# Side-chain replacements in a minibinder against ribosomal protein L30E

The target was ribosomal protein L30E from Oscillospiraceae.

Target sequence: MSVSKEKLFGLLTICRKAGRMTMGFDSVKESILTDKAKAVFLASDISAKTEKEVRFFADQKAVPVHCIDATIAEIEFSVGRKAGVIGICDEGFAKKLTELIG

Starting minibinder sequence: PSEKEHKKIDEVLIKVLKKNLPEKEAEENIKVYSAFSPEIRALIYKLAVGEDISSKEFDELKKRMDGETLIDLLMKLAEHSDEIEELMKELNQ

Structure prediction before any mutation:
């Protein structure tokens, strides 16, 4: 695993431990609609239907959506929970995660 | 944490920063770390080794510095969580 990807998973773990991360479609949708989510990250193997629905709600609130180079299984292994859709509820964390992807 | 435990936490985290960063970068990160109260430094330790803290505790950390500076410090320390735990174990023996 590359150093950049290892840092990505490390930062995701910190976000989860700090209570600044939502996981799963329903929780992330709620965080978007209540103006808590600052960015959304999608697993590489998320369904097209789920991606379309997430982008619909995120666009309404001008919340950026990014795809990460990690499957749902890889996220579960590294972060400790299965998640196809991840919402980040802190602007600083969201910025750092976006930089790591880019 | 007791006064003795706070001293151990500080010793370990400062040592890890000095050992794993270029001298100038280590000095900058130690200065940032040292500006926090002992209670907040203990929360930084918990996050670095992956122990849980509440969102309210983390928000308190953010109020004392801009969030990006704190996140950078945490990432530096979290890259060395195994070393932090190993050094703490040595001090507790």
């Amino acid at each position: 695993m590359s150093v950049s990807k290892e840092k990505l998973f490390g930062l995701l773990t910190i976000c989860r431990k700090a209570g600044r991360m939502t996981m799963g479609f329903d929780s992330v949708k709620e965080s978007i609609l209540t103006d808590k989510a600052k960015a959304v990250f999608l697993a590489s193997d998320i369904s097209a239907k789920t991606e379309k629905e997430v982008r619909f709600f995120a666009d309404q609130k001008a919340v950026p959506v990014h795809c990460i180079d990690a499957t749902i299984a890889e996220i579960e292994f590294s972060v400790g929970r299965k998640a196809g859709v991840i919402g980040i509820c802190d602007e600083g964390f969201a910025k750092k995660l976006t930089e790591l992807i880019g | 944490p007791s006064e003795k435990e706070h001293k151990k936490i500080d010793e370990v985290l400062i040592k890890v920063l000095k050992k794993n960063l270029p001298e100038k970068e280590a000095e900058e990160n130690i200065k940032v770390y040292s500006a926090f109260s002992p209670e907040i430094r203990a929360l930084i330790y918990k996050l670095a080794v992956g122990e849980d803290i509440s969102s309210k505790e983390f928000d308190e950390l953010k109020k004392r510095m801009d969030g990006e500076t704190l996140i950078d410090l945490l990432m530096k320390l979290a890259e060395h969580s195994d070393e932090i735990e190993e050094l703490m174990k040595e001090l507790n023996q």

All structures and binding outcomes described here were computed, not measured.

1. F58Y was predicted to strengthen binding greatly over the starting design. In the binder's fourth helix, both phenylalanine and tyrosine lay against target A18, R20 and F93. The added hydroxyl may suit a site that is partly nonpolar and partly charged, but the ring's unchanged contacts did not explain the gain. This variant became the parent, the best design so far and the basis for further replacements.

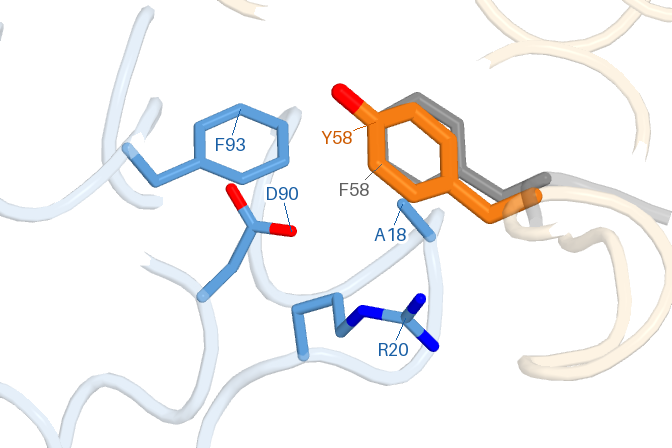
F58Y beside target A18, R20, D90 and F93, with the old side chain in gray, the new one in orange and target residues in blue. Only one of the repeated predictions is pictured each time, with dashes for its possible hydrogen bonds; the description keeps to bonds found in a majority of the models.

2. With S55L/E85K introduced, predicted affinity fell sharply. In the parent, S55 of the fourth helix formed hydrogen bonds with target R20, one involving the backbone, whereas E85 of the fifth helix had no lasting contact. The variant could not be placed reliably on the target. Loss of the serine hydroxyl was a plausible cause, although the two replacements were not separated.

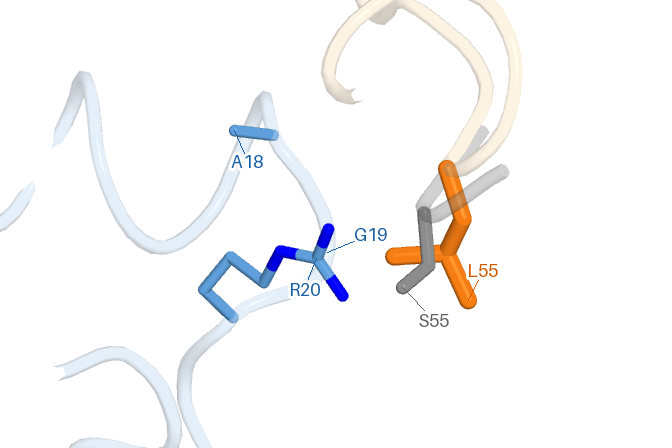
S55L beside target A18, G19 and R20.

3. In the Y58V/L74V variant, the binder's modelled hold on the target was much weaker. Binder Y58 had covered target A18, R20 and F93, and L74 in the fifth helix had rested on target I14. No dependable binding geometry emerged, perhaps because the shorter valines left gaps at one or both sites.

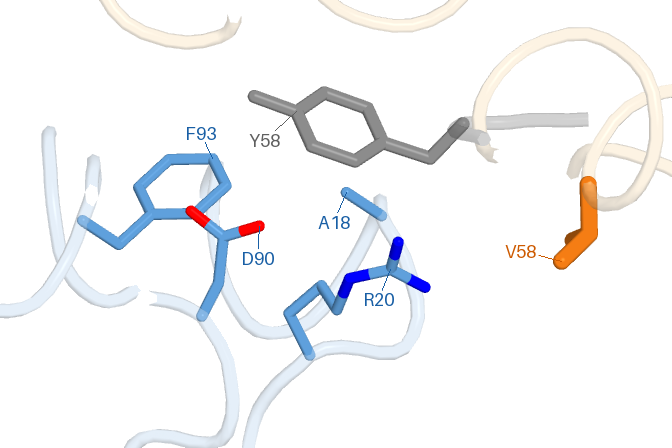
Y58V, overlaid on the parent's pose, with target A18, R20, D90 and F93.

4. S55A/Y58F/D59E was flagged for a large predicted loss of affinity. All three positions lay in the fourth helix. Binder A55 only grazed target R20, without the serine's hydrogen bonds, and F58 kept the ring contacts but undid the earlier gain's replacement. E59 preserved the salt bridge to R20, yet the longer acid also approached the like-charged target D90. Elsewhere, binder E68 and A78 lost contact with target K96 and I14, respectively. Any of these changes could have contributed.

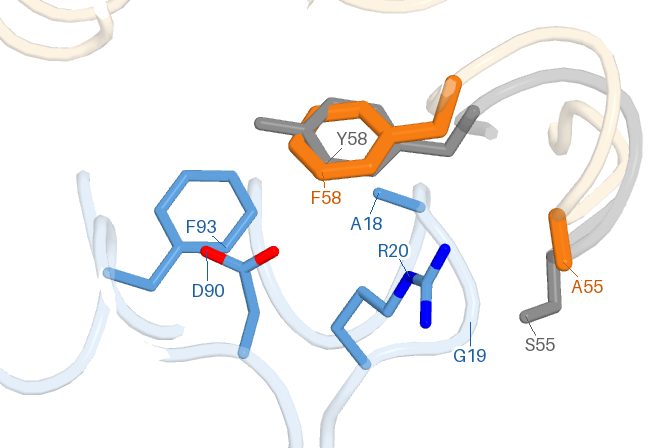
Y58F and S55A beside target A18, G19, R20, D90 and F93.

5. Binding of the I71M variant was expected to be far weaker than that of the parent. In the fifth helix, I71 had nestled against target G92, F93 and K96, and with methionine the complex could not be modelled with confidence. Since both residues are hydrophobic, this lone replacement suggested that the site depended on the branched shape of isoleucine.

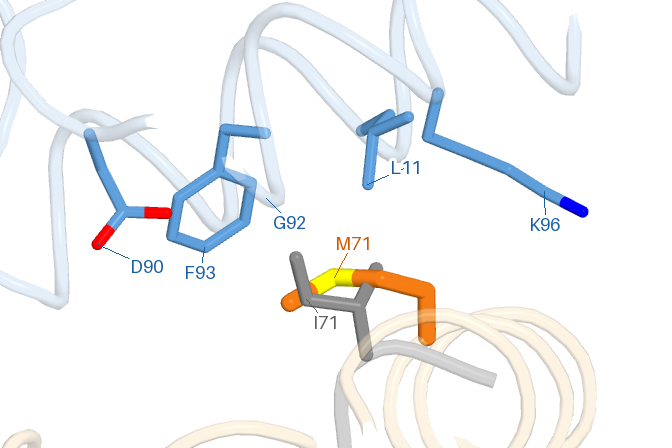
I71M beside target L11, D90, G92, F93 and K96.

6. D52A/S55L/M65Q was predicted to weaken binding severely. It removed both a salt bridge from binder loop residue D52 to target K17 and the hydroxyl with which S55 engaged target R20. M65, in another loop, had made no persistent contact. The variant's placement was uncertain, and although the recurrence of S55L was suggestive, no single cause could be assigned.

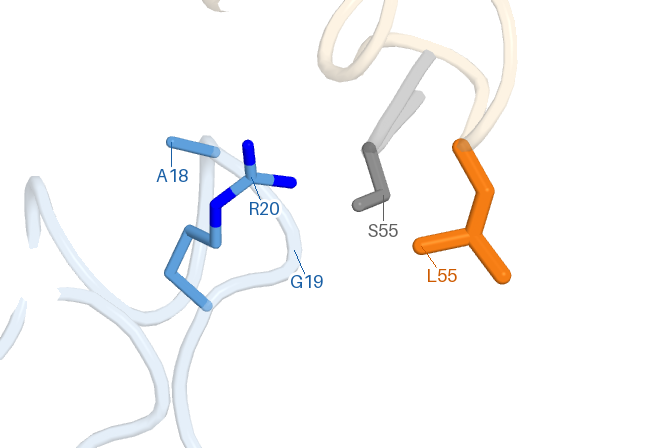
S55L, overlaid on the parent's pose, with target A18, G19 and R20.

7. On introducing A78I, computed affinity dropped steeply. This fifth-helix position touched target I14 as either residue, and binder Y58 even gained a hydrogen bond to target D90, so the contacts did not account for the loss. A bulky, β-branched side chain may fit poorly where alanine lets the helix sit close to the target.

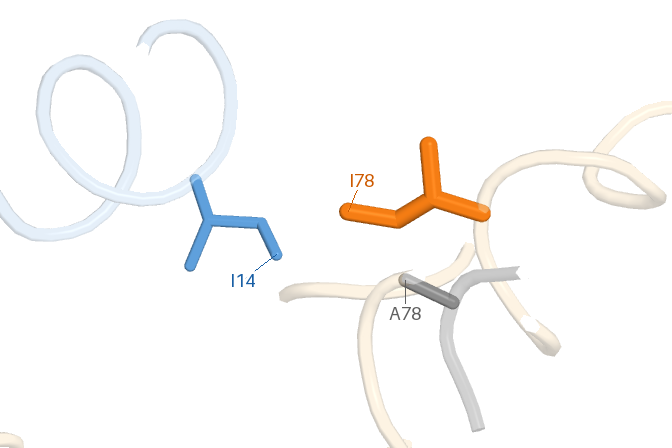
A78I beside target I14.

8. The I53T/I71V variant had a much weaker predicted hold on the target, and its position there was poorly defined. Binder loop residue I53 had formed a backbone-to-backbone hydrogen bond with target K17, which threonine could in principle retain. Valine at 71 offered one carbon fewer to target G92, F93 and K96. A strict shape requirement there would agree with I71M, but a disturbed loop was also possible.

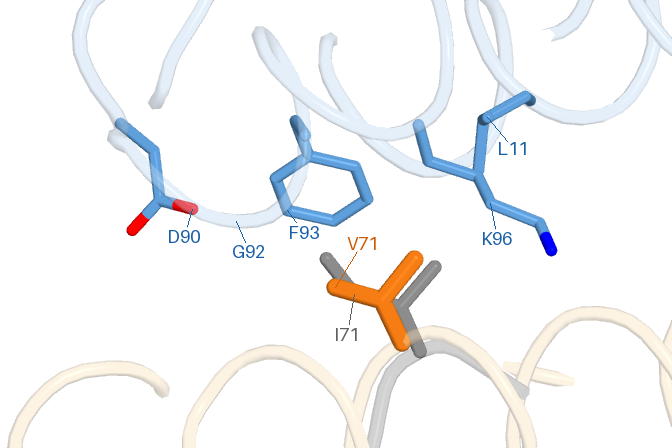
I71V beside target L11, D90, G92, F93 and K96.

9. For D52A/S55L/L91A, the prediction signalled a large loss of affinity. Binder A52 scarcely reached target K17, and L55 lay against target G19 and R20 in place of the serine's hydrogen bonds. Position 91, in the fifth helix, stayed out of steady contact, while binder E68 gained packing against target K95. The new nonpolar contacts apparently did not make up for what was lost.

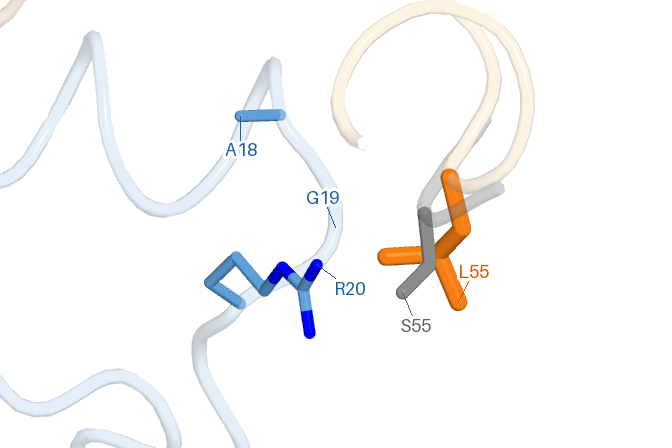
S55L beside target A18, G19 and R20.

10. With D52A/E85K, binding was expected to increase relative to the parent. Binder A52 exchanged the salt bridge for packing against target K17, whose long aliphatic stem can accept a nonpolar neighbour. Position 85 still had no stable contact, though its charge reversal could have acted indirectly, so neither replacement could be credited alone. Both had earlier appeared in weaker variants containing S55L, which strengthened the case against that leucine. The pair was carried forward.

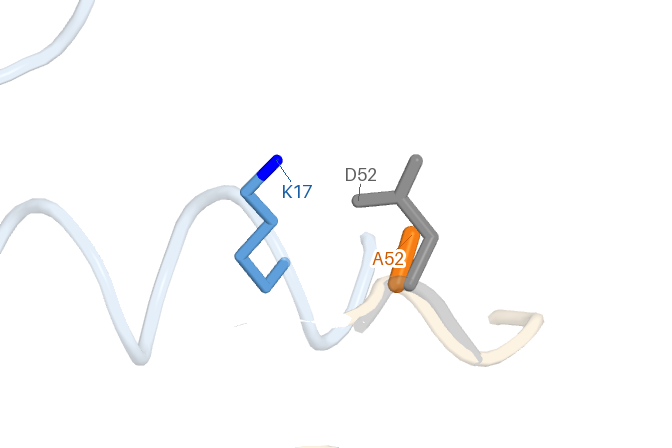
D52A beside target K17.

11. I9V/A42V/G67S was also predicted to strengthen binding. Positions 9 and 42, in the binder's first and third helices, made no sustained contact before or after, while S67 in the fifth helix newly brushed target G92. Binder M75 gained contact with target K96, and E68 lost its salt bridge to target K95. These small shifts offered no clear explanation, although altered internal packing or a steadier fifth helix might have helped. All three replacements entered the parent.

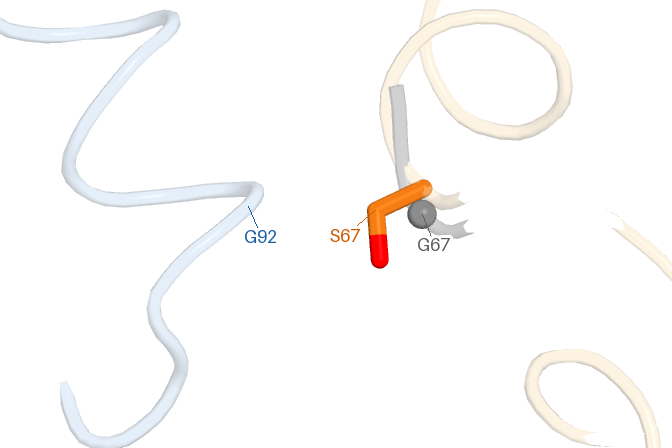
G67S beside target G92.

12. With E51D/Y58A/K62R in place, predicted affinity declined heavily, and no reliable complex was obtained. Binder loop residue E51 had only skimmed target K17. K62, in the fourth helix, had paired with target D90 while lying near the like-charged R20. Those two replacements conserved charge, whereas Y58A removed the ring covering target A18, R20 and F93. The missing ring seemed the likeliest cause, in keeping with Y58V/L74V, but was not tested alone.

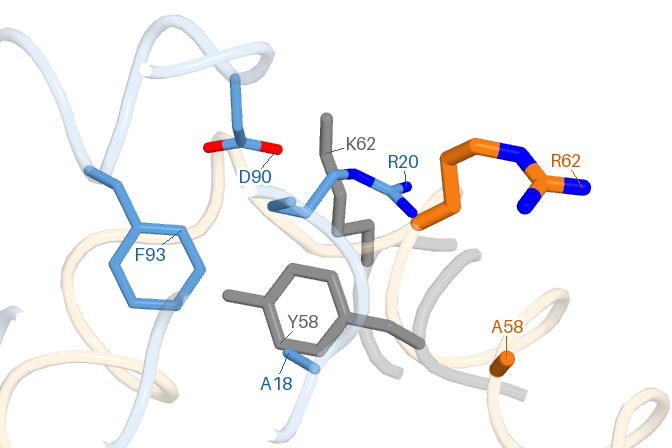
K62R and Y58A, overlaid on the parent's pose, with target A18, R20, D90 and F93.

13. In the S54K/I71R/L74D variant, the computed hold was far weaker, with no trustworthy placement. Binder loop residue S54 had made only marginal contact with target A18. The other replacements put charges where I71 had met target G92, F93 and K96 and where L74 had met target I14. Burying charged groups against these largely nonpolar surfaces was probably costly.

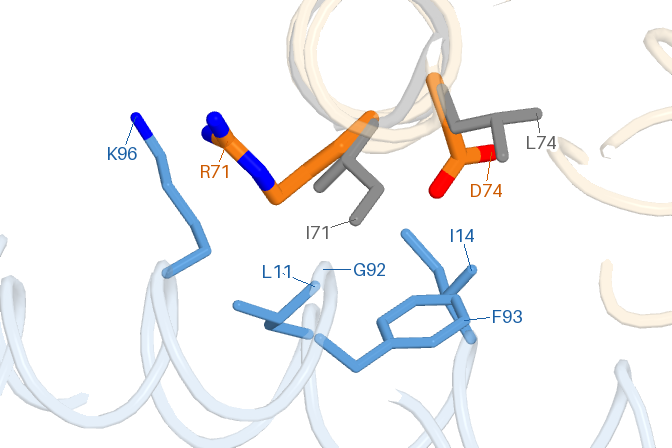
I71R and L74D, overlaid on the parent's pose, with target L11, I14, G92, F93 and K96.

14. A52K registered as making little difference to predicted affinity. Like alanine, lysine in this binder loop lay against target K17, presumably able to turn its charged tip toward solvent. The position thus appeared to need no complementary charge. The parent kept A52.

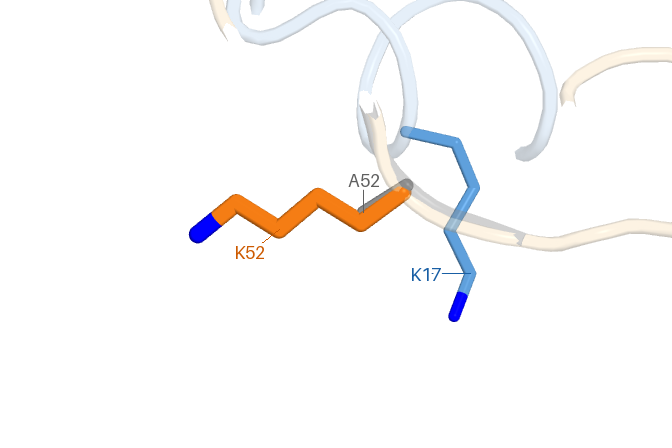
A52K beside target K17.

15. With E79W, binding was expected to stay about level with the parent. This fifth-helix position gave up a salt bridge to target K7, and the indole instead spread across target V3, E6 and K7. The added packing may have roughly offset the lost charge pair. E79 was retained.

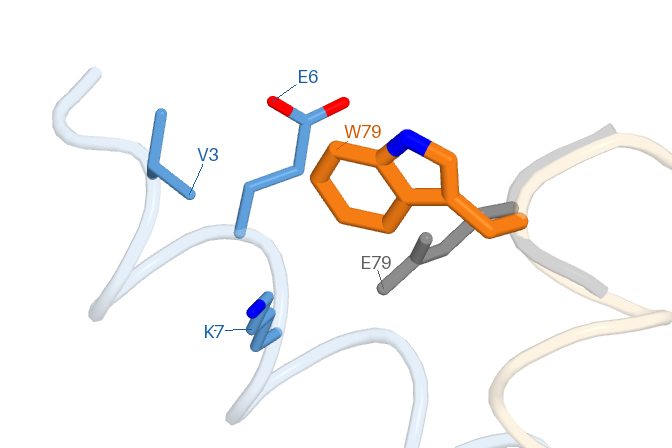
E79W beside target V3, E6 and K7.

16. K62Y/I71R was predicted to weaken binding greatly, and the binder's position was again unresolved. Tyrosine could not reproduce the salt bridge from binder K62 to target D90. Arginine displaced the isoleucine that fitted against target G92, F93 and K96, and may have been repelled by that lysine. The effects were not separable, but every variant altering I71 had fared much worse than its parent.

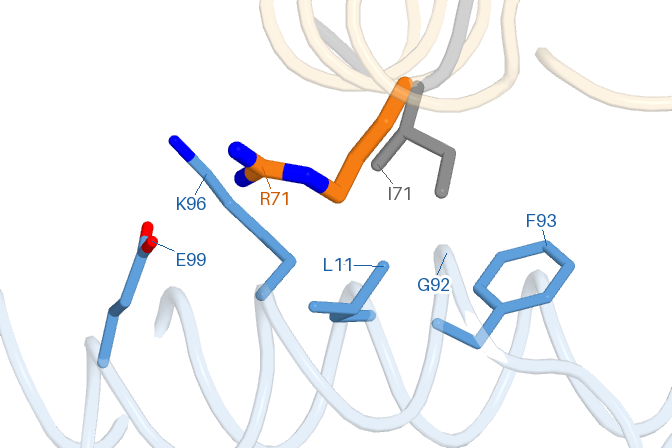
I71R, overlaid on the parent's pose, with target L11, G92, F93, K96 and E99.

The best design overall was variant 11, which carried I9V/A42V/D52A/F58Y/G67S/E85K. It had a confidently modelled interface and was predicted to bind far better than the starting design.

Final sequence: PSEKEHKKVDEVLIKVLKKNLPEKEAEENIKVYSAFSPEIRVLIYKLAVGEAISSKEYDELKKRMDSETLIDLLMKLAEHSDEIKELMKELNQ

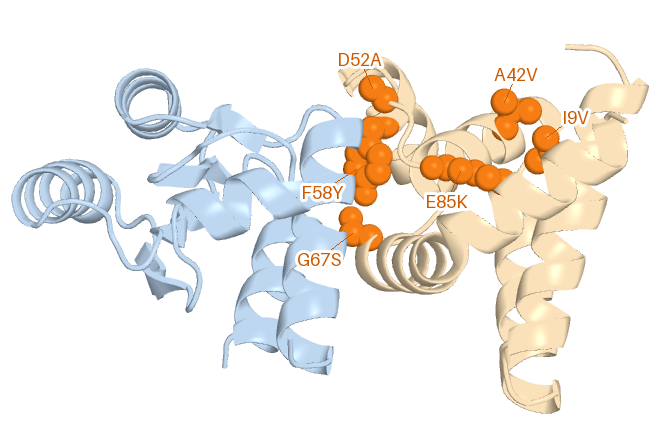
The final complex, with the target in pale blue, the binder in pale orange and side chains differing from the start as orange spheres.

Against this target, the predictions favored a closely fitted nonpolar core with polar contacts around it. The clearest preferences were tyrosine at binder position 58, over target A18, R20 and F93, and isoleucine at 71, against target G92, F93 and K96. Binder L74 and a small residue at 78 covered target I14, while M75 met target K7, L11 and K96. At target R20, the predictions favored a serine at binder position 55 for hydrogen bonding, although it was only ever replaced alongside other residues. Target K17 was held by packing from binder L47 and A52 and by backbone hydrogen bonds from G50 and I53.

Binder D59, K62, D72 and E79 formed salt bridges to target R20, D90, K96 and K7, respectively. Not every charge pair appeared necessary, since position 79 accepted tryptophan and position 52 accepted alanine or lysine. The predictions argued against removing the hydroxyl at 55, losing the ring or hydroxyl at 58, reshaping 71, shortening or charging 74, and enlarging 78 to isoleucine, with the evidence for 55 and 74 resting on combined replacements.